# Fitting an antibody to a charged patch on a peroxiredoxin

How does an antibody hold a surface where arginines and acidic side chains sit among small residues and exposed backbone? Covering polar groups takes away their water, so a binder has to offer hydrogen bonds in return while fitting closely against the nonpolar patches between them. That is the problem at this site on a glutathione-dependent peroxiredoxin from Roseobacteraceae.

Target sequence: MAIEVGERLPEGTLLRRADGRNEEVPTRDLFANRRVVLFGVPGAFTGTCSTAHVPSYMRVMAPLAARGVDEVVCVSVNDPWVMQAWGESTGATMAGITLLADPSGDWVEALGQSFTYAPSGFYGRCRRFSALVEDGVVRIWHEELGAGVCEATAGEAMLAAMA

Starting antibody Fv: VH: QVQLVQSGAEVKKPGSSVKVSCKASGYTFADYAISWVRQAPGQGLEYLGYIGPYDGYTNYNEKFKGRVTITADKSTSTAYMELSSLRSEDTAVYYCARRLTPVLGDSVYDVWGQGTMVTVSS VL: DVVMTQSPLSLPVTLGQPASISCRSSQSLYRSYNGNLLNWFQQRPGQSPRRLIYKASNRASGVPDRFSGSGSGTDFTLKISRVEAEDVGVYYCMQDKQYPFTFGQGTKLEIK

The structures and binding effects here are all model predictions, and experiments might show something different. Binder residues carry a VH or VL label, and target residues have none. Numbering is sequential along each chain. Each variant is built on and compared with the baseline, the best design so far.

1. The VH A33L + VH T101H variant is predicted to bind the target better. In CDR-H1, alanine only grazes A66, while the longer leucine rests against G68. In CDR-H3, histidine meets A65, giving up threonine's packing on V69 and D70 and its hydrogen bond to the V69 backbone. Elsewhere, VH V103 reaches M61 and VH D55 loses its salt bridge with R35. Neither swap can take sole credit, and both enter the baseline.

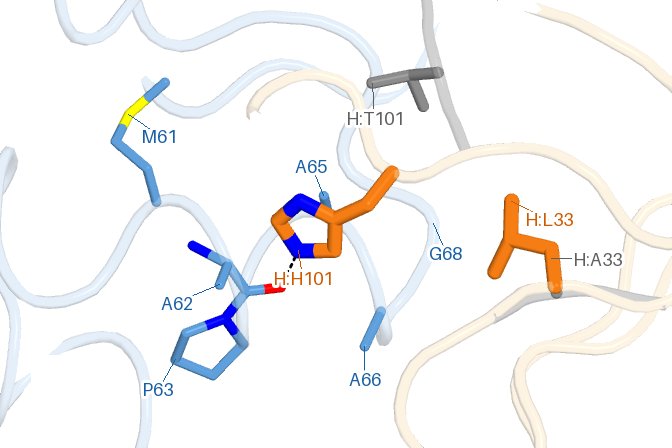
VH A33L + VH T101H near A65, A66 and G68, with old side chains in gray, new ones in orange and target residues in blue. Only one of the repeated predictions is pictured each time, with dashes for its possible hydrogen bonds; some don't hold up in repeat predictions, and the text doesn't count them.

2. For VH L33F + VH Y57R, predicted affinity falls sharply. The model cannot place this variant reliably, so there are no new contacts to read. Phenylalanine may crowd G68, and the CDR-H2 arginine would put a positive charge where tyrosine lies against R35. Either could be responsible.

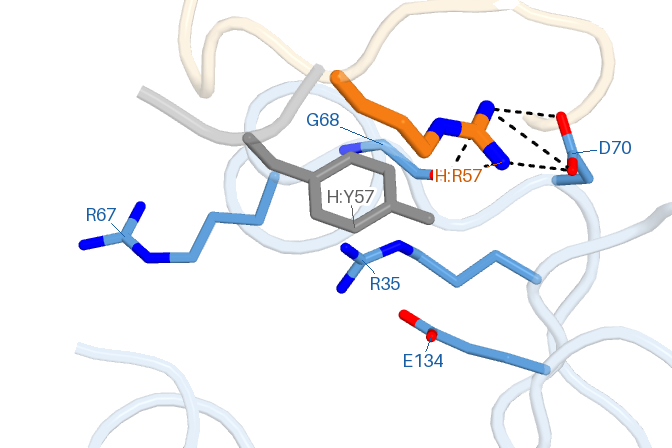
VH Y57R beside R35, R67 and E134.

3. With VH H101Y + VH V103S, modelled engagement of the target strengthens. Tyrosine sits against A62, about a helical turn from histidine's contact at A65. Serine gives up valine's packing on M61 and only brushes G96. These contacts do not readily explain the gain, but the pair is carried forward.

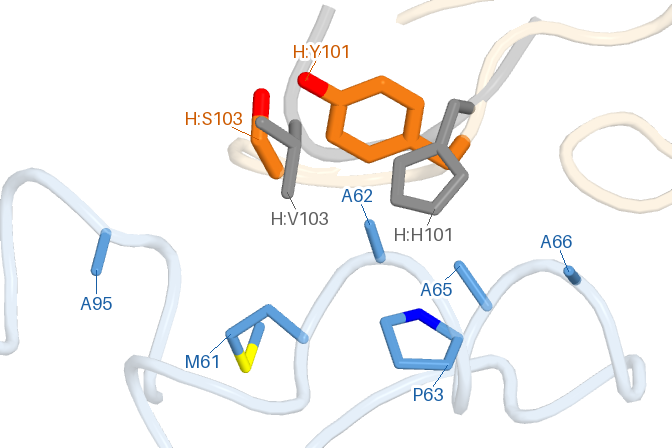
VH H101Y + VH V103S with M61, A62, A65 and A95.

4. If VH L104I + VL R31S goes into the baseline, the target is expected to find it a much looser partner. No dependable pose emerges. VH L104 has no consistent contact in this baseline, whereas VL R31 in CDR-L1 hydrogen-bonds to the D29 backbone and lies against R34. Those contacts may be worth the repulsion between two arginines, though the second swap clouds that reading.

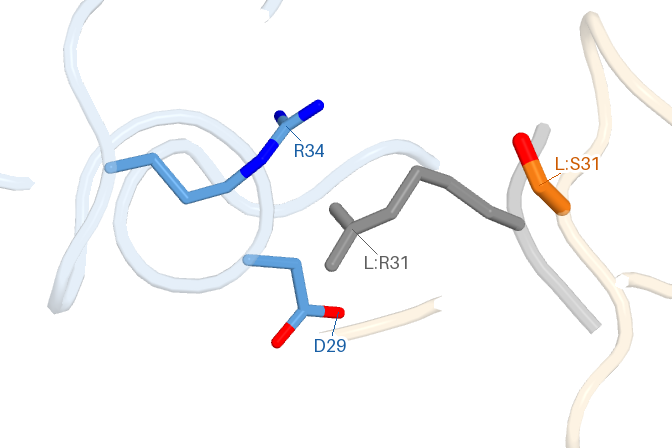
VL R31S near D29 and R34, laid onto the baseline pose.

5. VH G52F + VH L104K versus the baseline: predicted binding is far worse. The complex is too uncertain to interpret. VH G52 in CDR-H2 skims A66, so a phenyl ring there may not fit, and lysine adds a charge to CDR-H3 that may find no partner.

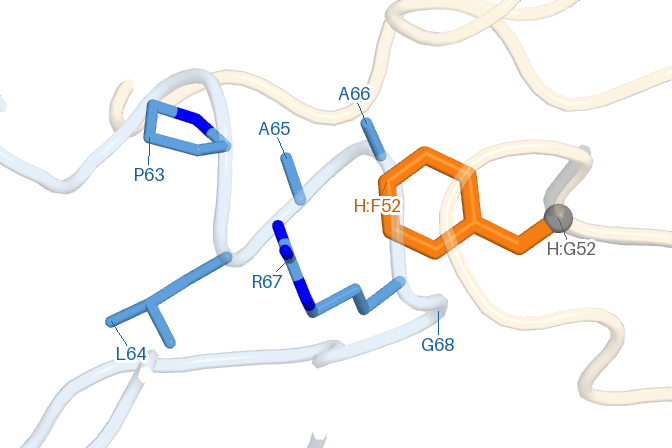
VH G52F near A66, R67 and G68, laid onto the baseline pose.

6. The VH S103T + VL Y33L variant binds much worse in the model. Its placement is unresolved, but the old contacts suggest a cause. VH S103 hardly reaches G96, while VL Y33 nestles against R16, T93, T98 and L99 and hydrogen-bonds to the L99 backbone. Leucine has neither the ring nor the hydroxyl, making it the likelier culprit.

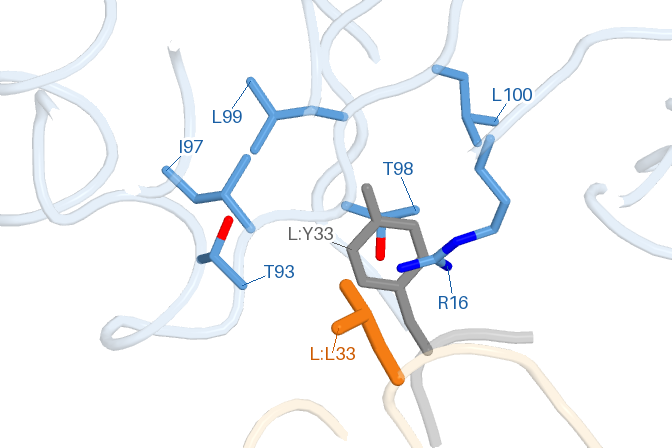
VL Y33L among R16, T93, T98 and L99.

7. For VH L104Y + VL Y30L, computed affinity drops steeply. There is no trustworthy structure to inspect. Leucine cannot supply the hydrogen bond that VL Y30 makes as it leans on E23, and the extra bulk at VH 104, which lacks a stable contact in this baseline, may disturb CDR-H3.

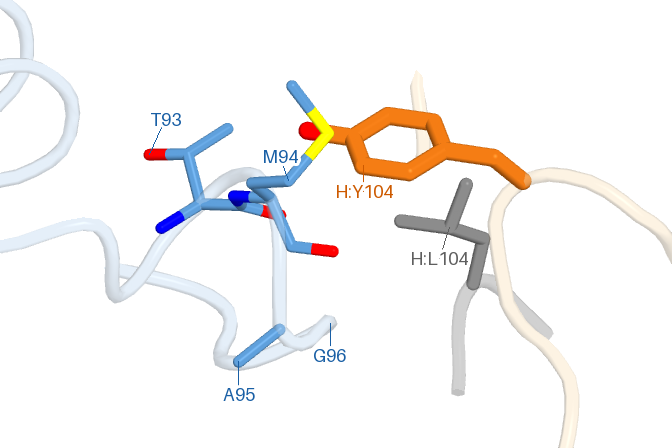
VH L104Y near T93, M94, A95 and G96.

8. With VH D55S + VL R31K, predicted engagement weakens greatly. The model settles on no clear arrangement. In the current baseline, VH D55 touches R67 and again forms a salt bridge with R35, which serine cannot do. Lysine keeps the charge of VL R31 but lacks its flat guanidinium group, so it may fit less well at D29 and R34.

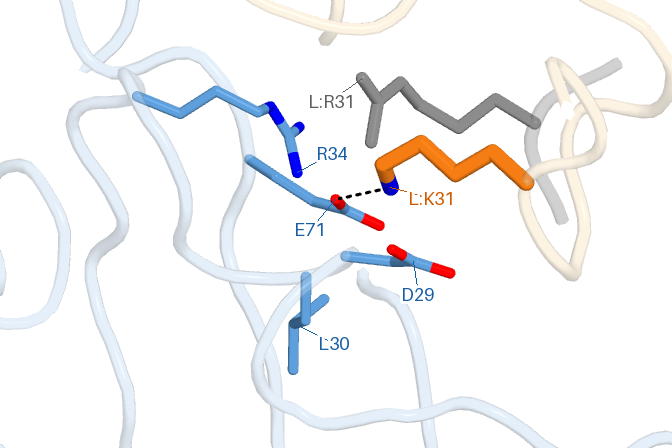
VL R31K with D29, L30, R34 and E71.

9. Put in VL S32K alone, and the antibody becomes a far looser partner in the prediction. The small CDR-L1 serine lightly touches R16, E23, V25 and E71. Lysine yields no reliable pose despite the nearby glutamates, perhaps because it is too long for the space or is repelled by R16.

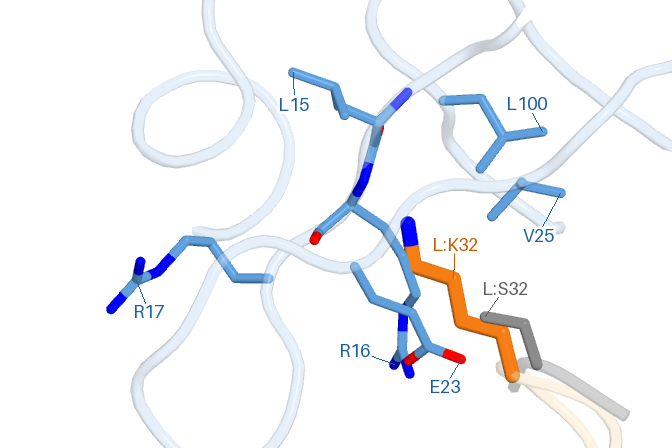
VL S32K near R16, E23 and V25, laid onto the baseline pose.

10. VH Y101T versus the baseline: predicted binding is better. Restoring the starting threonine trades tyrosine's contact with A62 for packing against D70. Since this swap comes alone, it suggests that a compact residue against the target loop suits this position better than a ring against the helix. Threonine joins the baseline.

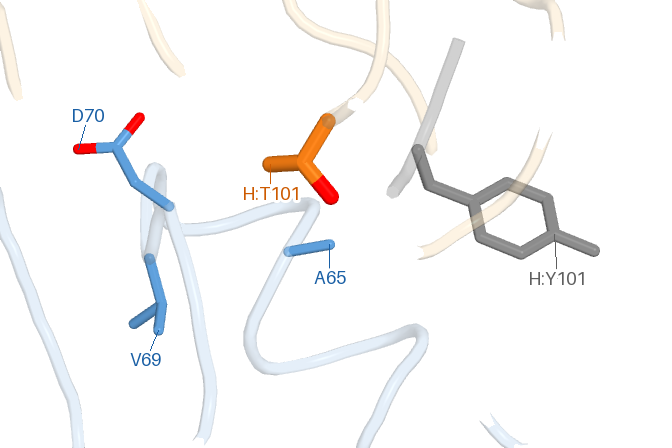
VH Y101T with A65, V69 and D70.

11. The VH Y50S + VH S103Q variant is predicted to bind far worse. VH S103 now rests on G96, and glutamine reaches further, touching M61 and E71 and hydrogen-bonding to the backbones of E71, V72 and G96. In CDR-H2, serine loses the contact of VH Y50 with G68, although VH Y57 now meets that glycine. The lost ring may outweigh the new bonds, or glutamine may carry its own cost.

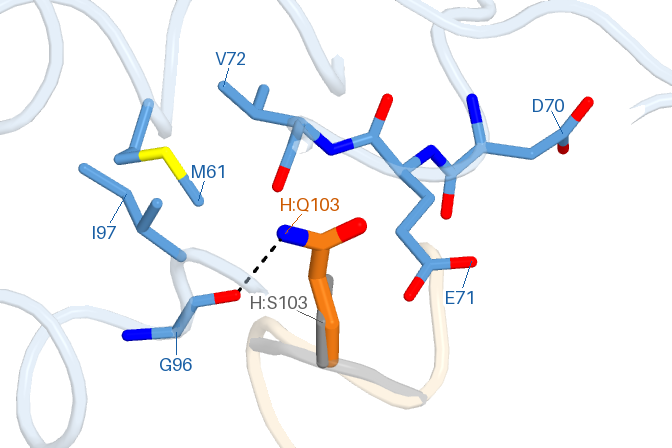
VH S103Q among M61, E71, V72 and G96.

12. For VL Y33I + VL N34Y, modelled affinity falls a long way. Isoleucine keeps only T98 from the contacts of VL Y33. The new tyrosine next door lies against E71, which asparagine just grazes, and hydrogen-bonds to the G96 backbone. VH D55 also gains a salt bridge with R35, and VL S32 meets R16. These additions apparently cannot replace a tyrosine in its original place.

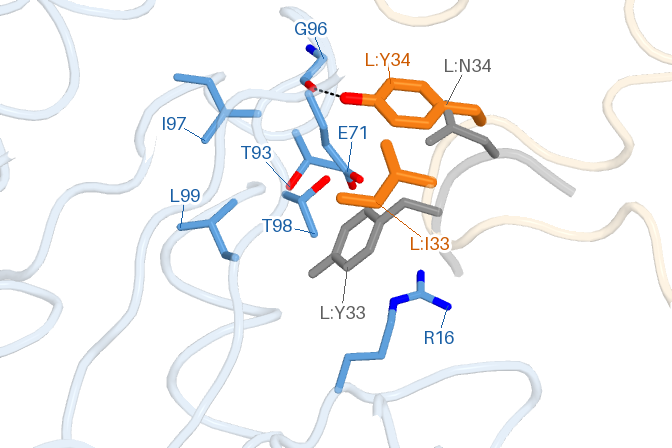
VL Y33I + VL N34Y with R16, E71, G96, T98 and L99.

13. With VH A30L + VL Y99F, computed engagement wanes markedly. Either residue at VH 30 only skims A66. In CDR-L3, however, VL Y99 packs against and hydrogen-bonds to D70 while its backbone bonds to N33, and phenylalanine holds none of these contacts. VH T101 also leaves D70, while VH L104 gains V69 and E71 and VH D55 pairs with R35. The missing hydroxyl is the likelier cause, though it is not tested alone.

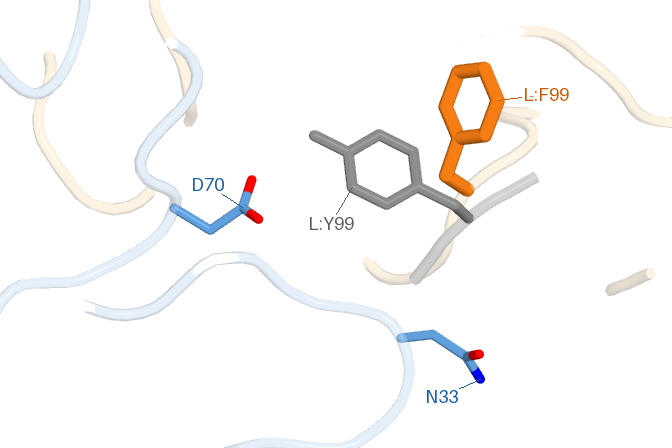
VL Y99F beside the target's N33 and D70.

14. If VL Y33T is introduced, the target is expected to find the antibody a looser partner. Threonine keeps T98, touches V25 and hydrogen-bonds to E71, but loses R16, T93 and L99. Elsewhere, the VL S32 backbone gains a hydrogen bond to R16, and VH Y54 loses its bond to R67. This single swap supports the idea that the position needs tyrosine's breadth and reach.

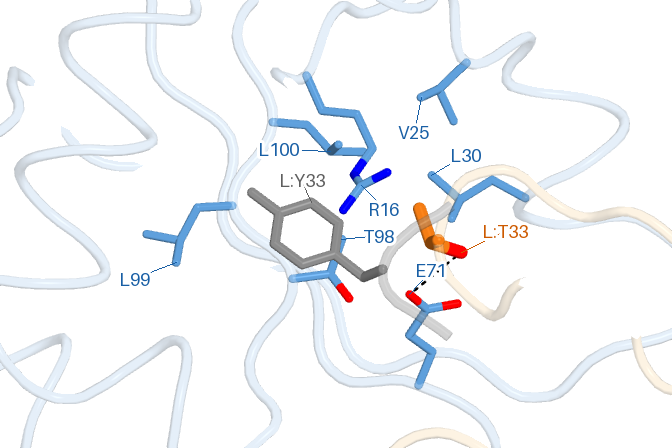
VL Y33T with R16, V25, E71, T98 and L99.

15. VH G52S versus the baseline: predicted binding is about the same. Where glycine just brushes A66, serine hydrogen-bonds to that residue's backbone and touches R67, and VH T101 gains a bond to the D70 backbone. The new bonds may only repay the cost of displacing water. The baseline keeps glycine.

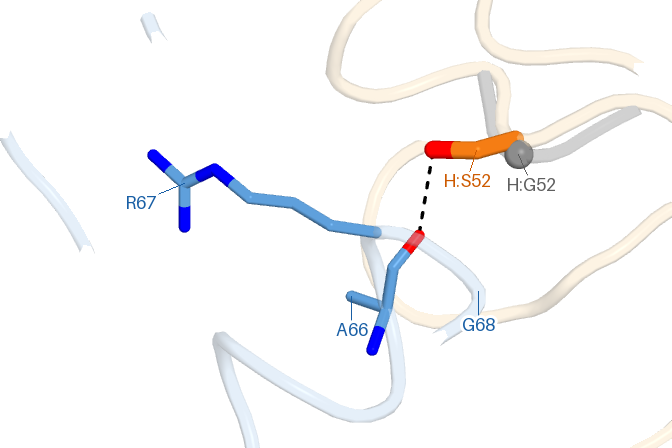
VH G52S beside A66, R67 and G68.

16. The VL Y30H variant binds worse in the model. Histidine preserves the hydrogen bond to E23 but loses tyrosine's packing against it. The larger ring therefore seems to contribute something beyond positioning a donor, and tyrosine stays.

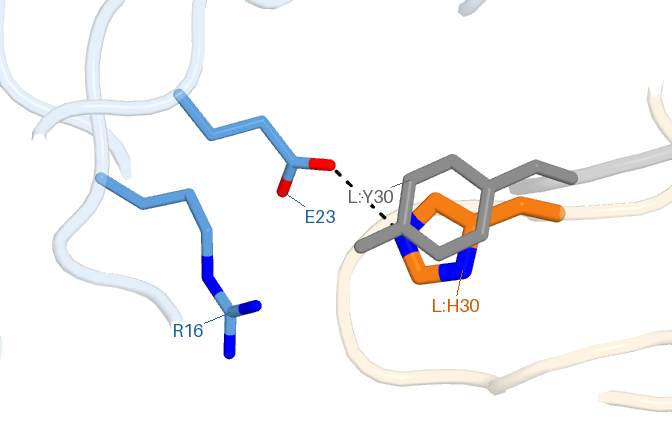
VL Y30H with R16 and E23.

17. For VH Y54D + VH Y57D, predicted affinity falls sharply. In the baseline, VH Y54 lies along R67 and hydrogen-bonds to it, while VH Y57 rests on R35. Aspartates offer complementary charge, yet no credible pose results. They may be too short and too strongly hydrated to replace rings lying against these arginines.

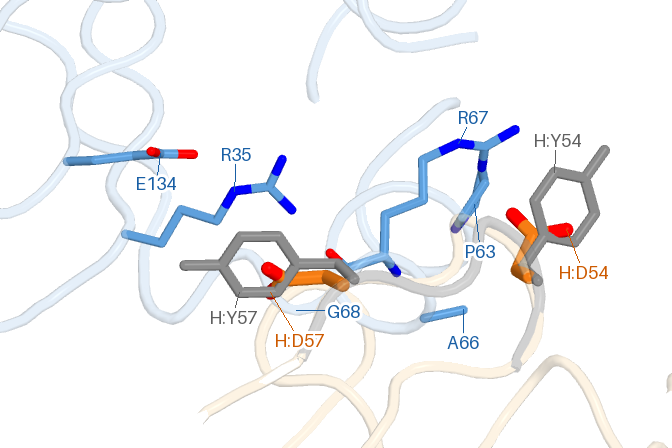
VH Y54D + VH Y57D near R35, R67 and E134, laid onto the baseline pose.

The best design overall is variant 10, which has a confidently modelled interface and is predicted to bind far better than the start. Because VH 101 returns to threonine, the net change is just VH A33L + VH V103S.

Final sequence: VH: QVQLVQSGAEVKKPGSSVKVSCKASGYTFADYLISWVRQAPGQGLEYLGYIGPYDGYTNYNEKFKGRVTITADKSTSTAYMELSSLRSEDTAVYYCARRLTPSLGDSVYDVWGQGTMVTVSS VL: DVVMTQSPLSLPVTLGQPASISCRSSQSLYRSYNGNLLNWFQQRPGQSPRRLIYKASNRASGVPDRFSGSGSGTDFTLKISRVEAEDVGVYYCMQDKQYPFTFGQGTKLEIK

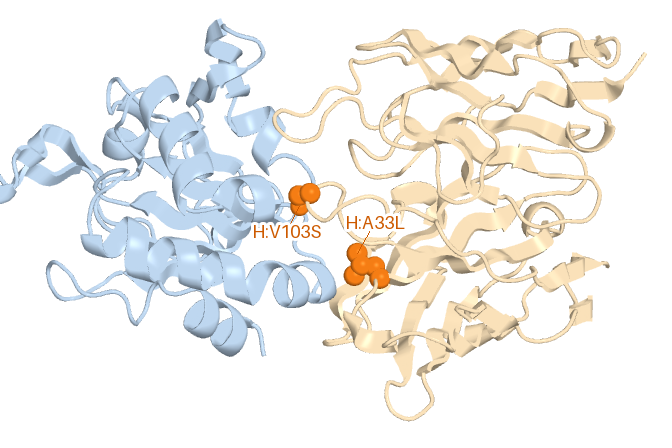
The final complex, with the target in pale blue, the binder in pale orange and side chains that differ from the start as orange spheres.

So what does this target want? The predictions favor tyrosines that combine packing with a hydrogen bond. Single swaps support VL Y33 against R16, T93, T98 and L99, and VL Y30 against E23. Paired swaps point less firmly to VL Y99 at D70 and VH Y54 at R67, to the rings of VH Y50 and VH Y57 at G68 and R35, and to VL R31 at the D29 backbone.

Around these anchors, the model prefers threonine to tyrosine at VH 101, beside D70. It also favors leucine at VH 33 near A66 together with serine at VH 103 near G96, though their separate contributions are unknown. VH L104 ends up against M61 and A65, and its replacements fare badly, always alongside another swap. VH 52 accepts glycine or serine.

The predictions argue against shrinking the interface tyrosines, trading the VH 54 and VH 57 rings for acids, or putting lysine at VL 32, and more tentatively against phenylalanine at VH 33 or VH 52. In these models, hydrogen bonds added elsewhere do not rescue a variant that has lost a well-seated tyrosine.